Researcher: The target is a Sua5/YciO/YrdC/YwlC family protein from Moraxella: MNTIYLHPKNPQPRLLEQIKQALQNGQIVAYPTEIGYMLLTHISAKDALAKVSKIPAVKQKDQYVIVCRSISNASAHADINDEQFRIIKNSSQGNQFILPSSKQTPKYLINPKNKNIGIHITAYEPLLALLELLDDTVVIHKLDDETIEVSSPYDIEDLPDGQIDVLVNVDVINTIDHEVLDLSDL
The starting design is a 63-residue minibinder: MNKEEIKYVAIDFADMKFKSDEQIKSYFSFIGLLELYEKSKKENPNPTAESFYKFALKELEKQ

Computed backbone of the complex, before any changes:
């Protein structure tokens, strides 16, 4: 596992470029977010999705979540009506939304049973800085293991070799509470 | 600390475009090099990426 020490308030452009290259090469990157350290894969990295599904700490099934910079950006990957828009706009930061997929949503990310996609709209500055540099976006994968405190990079650092390619360490972070809101039937 | 580390610290110093000495100190504290930065200010009170780089190389060569 390669560790990159990123400054949380002024991310080094040189290091963001390295993280971008790792993602574009189909690597799995542990990265800080407003809801904790998460695994990122590039939206086009199909082989990375299969590799992530074999990581014991990743227990989420069939519901991929795409990171978006705004509600407007999210509308490229999800059909958002006026009621859904108002709920998302007024929602607490860090919440995730299950929505009907759009025609632009990559088919391999869509839940095959209900045609839905998860959306995470971020305002976390280090994540926004990375997204601004990328040619596209990332899929975010939750670490769900009782041995991992998601506010800490150090439990991730102790994972068995070969599961995660890059750890982006900003030290211990403050996290916010979040919910997953299923808006797909509104 | 090694020569390659000093090079990357200087590159990042140039690229981060700090607005104040307090921001610079915060960064150097974050990377564990605050003492080296403060020493460099004794030689050049307004360090640039280049002046810091040259200072840090001199300090490394003393070891």
């Amino acid at each position: 596992m390669n560790t990159i020490y990123l400054h949380p308030k002024n991310p080094q452009p040189r290091l963001l470029e390295q993280i971008k290259q790792a993602l574009q090469n189909g690597q799995i990157v542990a990265y800080p977010t407003e809801i904790g350290y998460m695994l990122l894969t590039h939206i086009s990295a199909k082989d990375a999705l299969a590799k992530v599904s074999k990581i014991p700490a990743v227990k989420q099934k069939d519901q991929y979540v795409i990171v978006c910079r705004s509600i407007s950006n999210a509308s490229a990957h999800a059909d958002i009506n006026d009621e859904q828009f108002r709920i998302i706009k007024n929602s607490s930061q860090g919440n995730q939304f299950i929505l009907p997929s759009s025609k632009q949503t990559p088919k391999y990310l869509i839940n095959p049973k209900n045609k839905n996609i998860g959306i995470h709209i971020t305002a976390y500055e280090p994540l926004l800085a990375l997204l601004e540099l990328l040619d596209d976006t990332v899929v975010i994968h939750k670490l769900d293991d009782e041995t991992i405190e998601v506010s800490s990079p150090y439990d991730i650092e102790d994972l068995p070799d070969g599961q995660i390619d890059v750890l982006v360490n900003v030290d211990v972070i403050n996290t916010i509470d979040h919910e997953v809101l299923d808006l797909s039937d509104l | 600390m090694n020569k390659e580390e000093i090079k990357y610290v200087a590159i990042d110093f140039a690229d981060m475009k700090f607005k104040s000495d307090e921001q610079i100190k915060s960064y150097f504290s974050f990377i564990g090099l605050l003492e080296l930065y403060e020493k460099s200010k004794k030689e050049n009170p307004n360090p640039t990426a280049e002046s810091f780089y040259k200072f840090a190389l001199k300090e490394l060569e003393k070891q």
Where do they meet?

Modeller: The site runs from a target strand through a loop into a helix. On the binder's first helix, Y8 lies against target R14, D12 forms a salt bridge with that arginine and touches target Q12, and D15 meets target P13. Binder loop residue M16 touches target N10 and Q12, with a backbone hydrogen bond to the former. On the binder's second helix, F30 covers target L6, H7 and P8. All structures and outcomes here are computed predictions, plausible but unverified by measurement.

Researcher: The first trial makes E5D and Y8L in the binder's first helix. E5 has no lasting target contact, while Y8 rests on target R14. Does binding improve over the start?

Modeller: Yes, predicted binding improves, and both changes carry forward. D5 makes no steady contact and L8 still meets target R14. Elsewhere, binder Y27 gains contact with target H7, and F30 with target Y5. The smaller leucine may let the binder settle closer, though this trial cannot separate the changes.

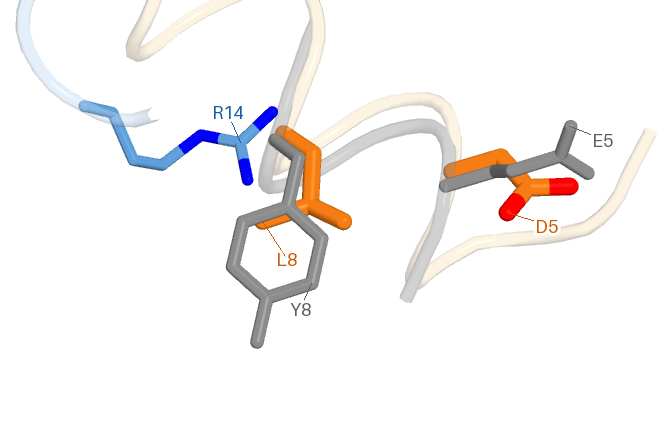
Y8L and E5D are shown with target R14, with old side chains gray, new ones orange and target residues blue. Here and below, any dashes link polar atoms that lie close in one sampled model; the text counts only contacts that most of the models share.

Researcher: Y27, in the binder's second helix, lies against target H7 and Q12. Does Y27K make the association less stable?

Modeller: Yes, the modelled association is far less stable, with no reliable placement of the binder. A flexible, charged lysine probably cannot replace the ring's broad surface. Y27 stays.

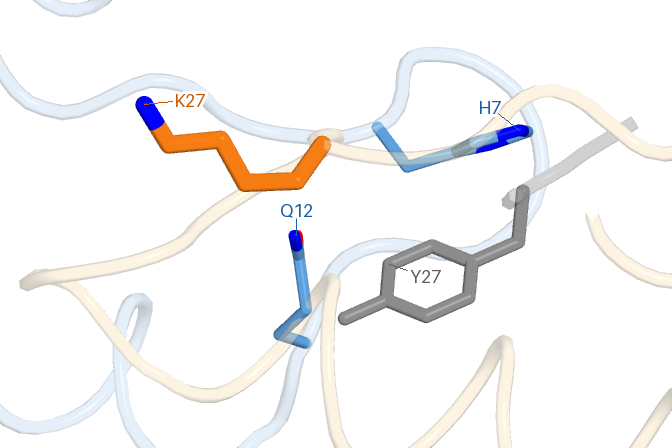
Y27K is overlaid on the earlier design's pose beside target H7 and Q12.

Researcher: Binder loop residue F18 grazes target N10, and F30 covers target Y5, L6, H7 and P8. Does a variant with F18H and F30L bind less well than the best design so far?

Modeller: Yes, it is predicted to bind far less well, and neither change is kept. Its position is uncertain, and either lost phenylalanine could be responsible.

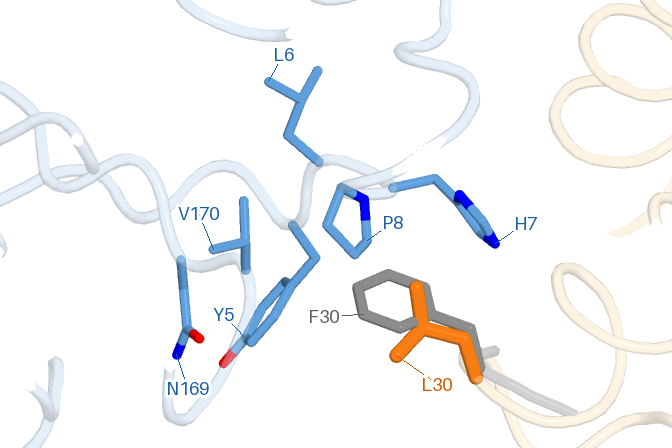
F30L is superimposed on the earlier pose near target Y5, L6, H7 and P8.

Researcher: L8Y restores the binder's tyrosine where leucine touches target R14, while F30L replaces the ring over target Y5 through P8. Would this pair leave binding unaffected?

Modeller: No, computed binding drops sharply, so the pair is set aside. No dependable arrangement emerges. Extra bulk at binder position 8 and reduced coverage at position 30 might both contribute.

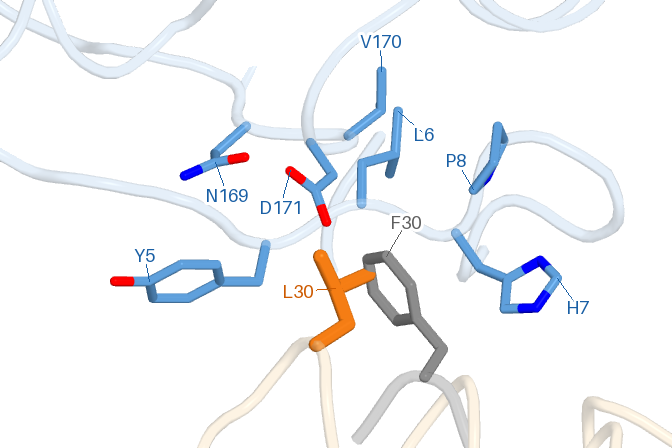
F30L appears with target Y5 through P8 and N169 through D171.

Researcher: I11, in the binder's first helix, only brushes target R14, while Y27 contacts target H7 and Q12. Do I11L and Y27L improve on the best design so far?

Modeller: No, predicted binding declines, and both are dropped. The new contacts are uncertain. Leucine may be a poor substitute for the flat tyrosine ring, but I11L could also matter.

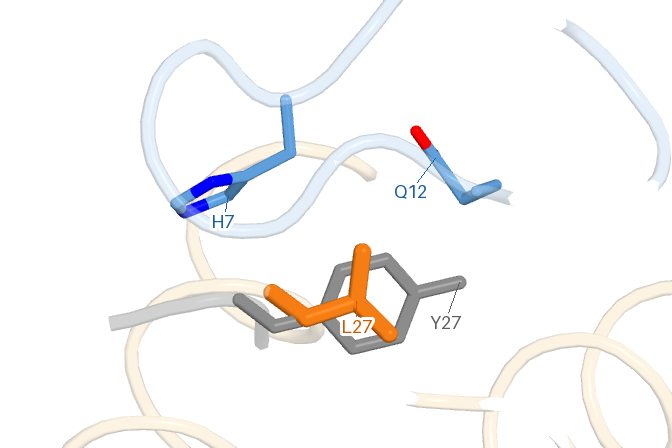
Y27L is shown beside target H7 and Q12.

Researcher: F18A removes the binder loop's ring that lightly touches target N10. Is the association less stable?

Modeller: Yes, it is expected to be less stable, so F18 remains. The variant has no trustworthy pose. Such a faint contact hardly explains the loss; perhaps the ring supports the shape of the binder's own loop.

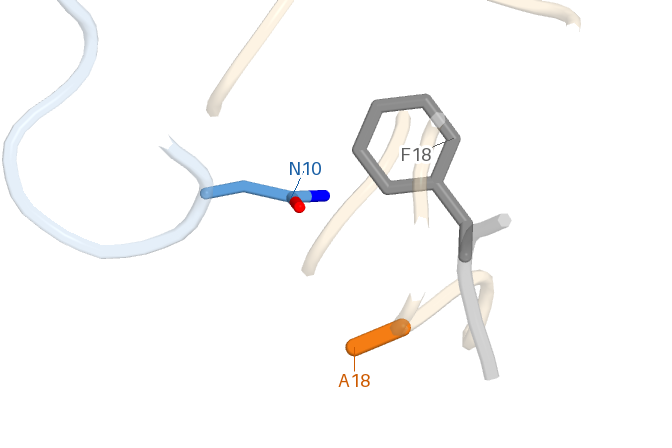
F18A is shown near target N10.

Researcher: Does F30L alone, replacing the binder's ring against target Y5 through P8, bind less well than the best design so far?

Modeller: Yes, less well in the prediction, and it is not kept. Its placement is unresolved, but leucine probably covers this patch less fully. Both earlier pairs containing F30L fare worse still, suggesting that F18H and L8Y bring costs of their own.

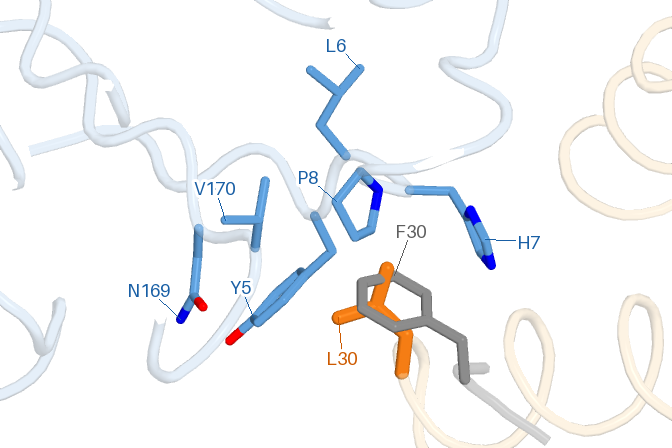
F30L is shown among target Y5, L6, H7, P8, N169 and V170.

Researcher: S26, in the binder's second helix, hydrogen-bonds to target H7. Is it true that S26D would leave binding unaffected?

Modeller: No, predicted binding rises greatly, and S26D carries forward. D26 keeps the hydrogen bond to target H7. A charged carboxylate may accept that bond more strongly than serine's hydroxyl, and may also suit the positive charge of nearby target K9.

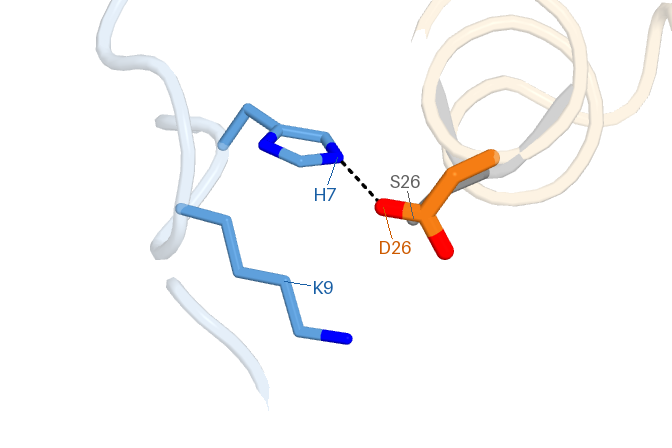
S26D is shown with target H7 and K9.

Researcher: V9, in the binder's first helix, has no steady target contact, whereas Y27 meets target H7 and Q12. Do V9Q and Y27H together improve binding?

Modeller: No, modelled binding declines steeply, and the pair is rejected. With no reliable picture of the complex, this trial cannot assign the loss to either change.

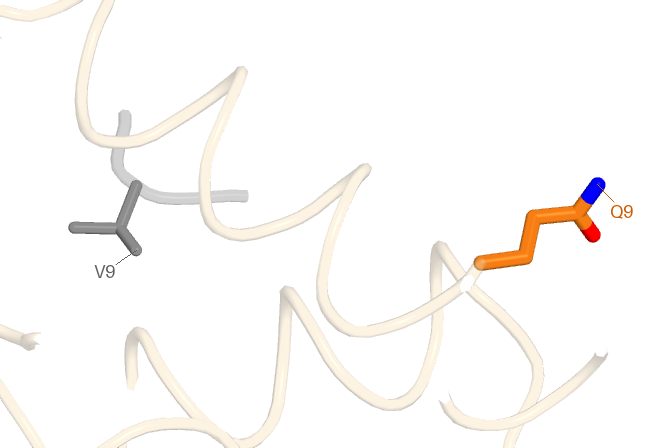
V9Q is overlaid on the earlier pose, with no target residue close enough to draw.

Researcher: Does V9Q alone, at that noncontacting binder position, make the association less stable?

Modeller: Yes, the computed association is much less stable, so this variant is set aside. Q9 makes no steady target contact either, but binder M16 loses its backbone hydrogen bond to target N10. The effect may be indirect, through a shift in the binder's loop.

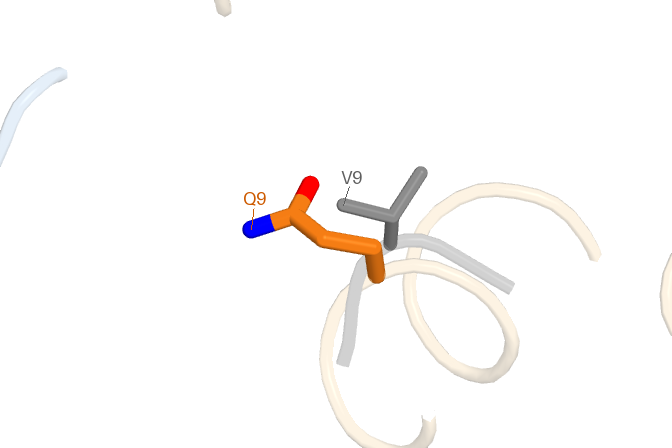
V9Q is shown with no target residue near enough to include.

Researcher: Y27H alone puts a different ring where the binder's tyrosine meets target H7 and Q12. Does it bind less well than the best design so far?

Modeller: Yes, it is predicted to bind far less well, and tyrosine stays. No convincing pose emerges. Aromatic character alone seems insufficient, perhaps because histidine is smaller, is more polar and lacks tyrosine's hydroxyl.

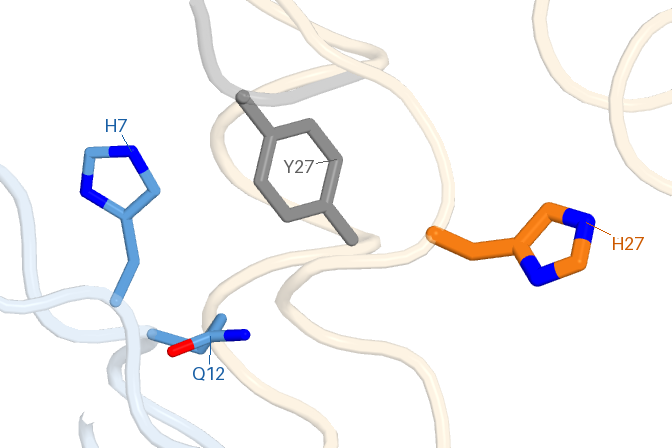
Y27H is laid onto the earlier pose beside target H7 and Q12.

Researcher: Q23, in the binder's second helix, has no persistent target contact. Would Q23H, combined with Y27H at the contact with target H7 and Q12, leave binding unaffected?

Modeller: No, expected binding drops heavily, and neither is retained. The binder's position is again uncertain. Losing Y27 could suffice to explain this, and Q23H offers no evident rescue.

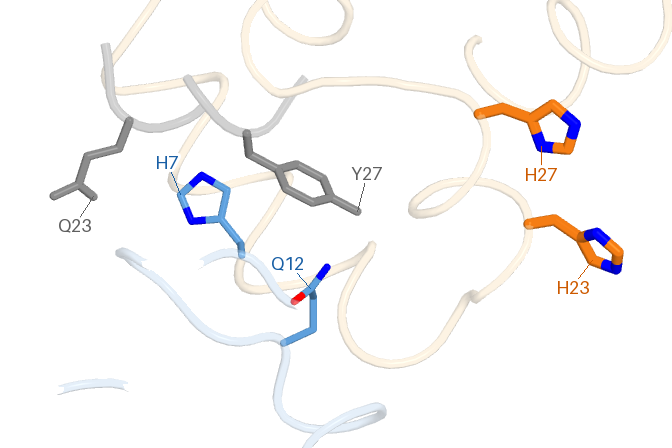
Y27H and Q23H are superimposed on the earlier pose with target H7 and Q12.

Researcher: Neither binder V9 nor S29, in its second helix, holds a steady target contact. Does V9Q with S29K improve binding over the best design so far?

Modeller: Yes, predicted binding improves, and both carry forward. Neither new side chain steadily touches the target, but the binder loop's contacts rearrange. K17 and F18 gain backbone hydrogen bonds to target N10, and F18 now rests against it. M16 gives up its own bond to that residue and its contact with target Q12.

Since V9Q alone is unfavorable, S29K makes the difference in this pairing. Binder K29 might steady its helix by pairing with D26, one turn away. Whether Q9 adds anything once K29 is present remains unknown.

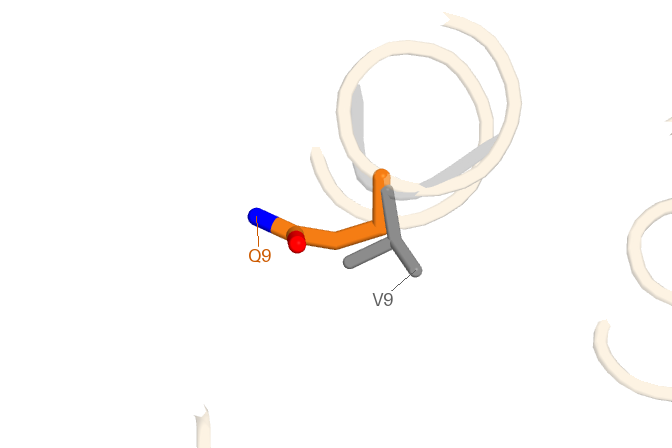
V9Q is pictured with no target residue within drawing range.

Researcher: Binder L8 lies against target R14. Does L8F make the association less stable?

Modeller: Yes, the modelled association becomes far less stable, so leucine stays. F8 still touches target R14, but binder F30 loses target Y5. That contact is also absent in the starting design with Y8, suggesting that a bulky ring here tilts the binder away from the target strand.

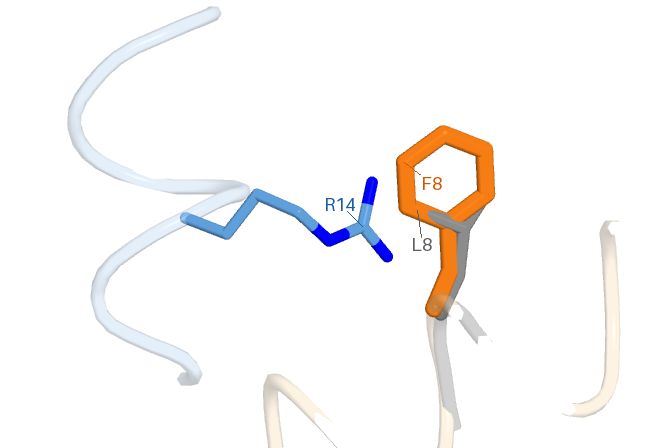
L8F is shown against target R14.

Researcher: Binder F18 now touches target N10 and bonds to it through the backbone, while F30 spans target Y5 through P8 and V170. Does a variant with F18A and F30E bind less well?

Modeller: Yes, far less well by prediction, and both are discarded. The complex has no dependable arrangement. Alanine probably removes support from the binder loop, while glutamate would put a charge on a patch that appears to prefer a hydrophobic ring.

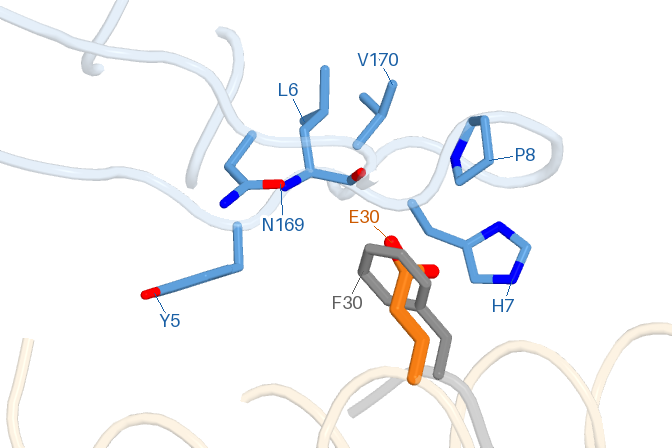
F30E is overlaid on the earlier pose near target Y5 through P8, N169 and V170.

Researcher: Binder D12 touches target Q12 and forms a salt bridge with target R14, while binder M16 rests on target N10. Would D12R with M16F leave binding unaffected?

Modeller: No, computed binding falls sharply, and neither is adopted. The new contacts cannot be placed reliably. Arginine would plausibly turn attraction to target R14 into repulsion, though a rigid phenylalanine could also disturb the binder loop.

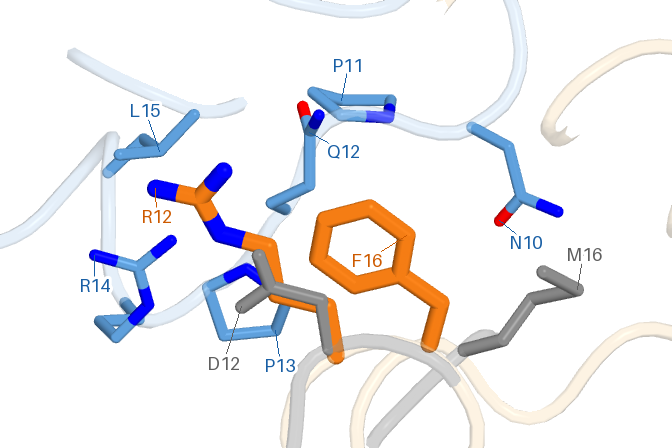
M16F and D12R are laid onto the earlier pose beside target N10 through L15.

Researcher: Binder L8 contacts target R14, and I31, in the binder's second helix, just grazes target Q12. Do L8R and I31Y improve on the best design so far?

Modeller: No, predicted binding declines greatly, and the pair is dropped. Y31 lies against target H7 and hydrogen-bonds to target Q12 and the backbone of target Y5 and H7. Binder M16 also regains target Q12. However, R8 touches target R14, bringing like charges together. Binder D15 loses target P13, and binder K17 and F18 lose their backbone bonds to target N10. Repulsion and lost loop bonds may outweigh the gains, though neither change is isolated.

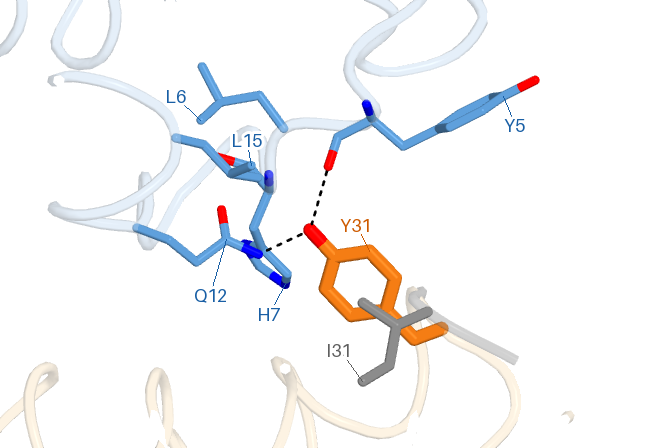
I31Y is shown with target Y5, L6, H7, Q12 and L15.

Researcher: Which design comes out best overall?

Modeller: The one carrying E5D, Y8L, V9Q, S26D and S29K, which is predicted to bind far better than the start: MNKEDIKLQAIDFADMKFKSDEQIKDYFKFIGLLELYEKSKKENPNPTAESFYKFALKELEKQ

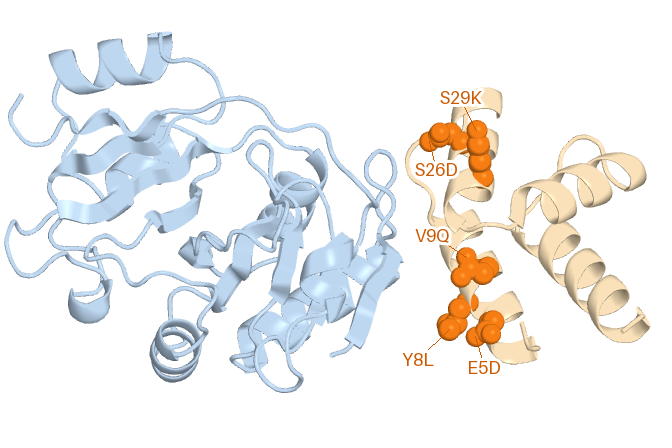
The final complex shows the target in pale blue and the binder in pale orange, with side chains that differ from the start as orange spheres.

Researcher: What does this target want from a binder?

Modeller: On the binder's second helix, the predictions favor phenylalanine at 30 over target Y5 through P8 and V170, tyrosine at 27 lying against target H7 and hydrogen-bonding to target Q12, and aspartate at 26 bonding to target H7. On the first helix, they favor a compact, hydrophobic L8 and an acidic D12 around target R14, with D15 against target P13, although neither of those aspartates is tested alone.

Between the helices, they favor a loop that keeps F18 and offers backbone hydrogen bonds to target N10. Binder positions outside the interface seem to influence that loop, with Q9 faring well only alongside K29. The predictions argue against smaller or charged replacements for binder Y27 and F30, rings at position 8 and, more tentatively, positive charges facing target R14.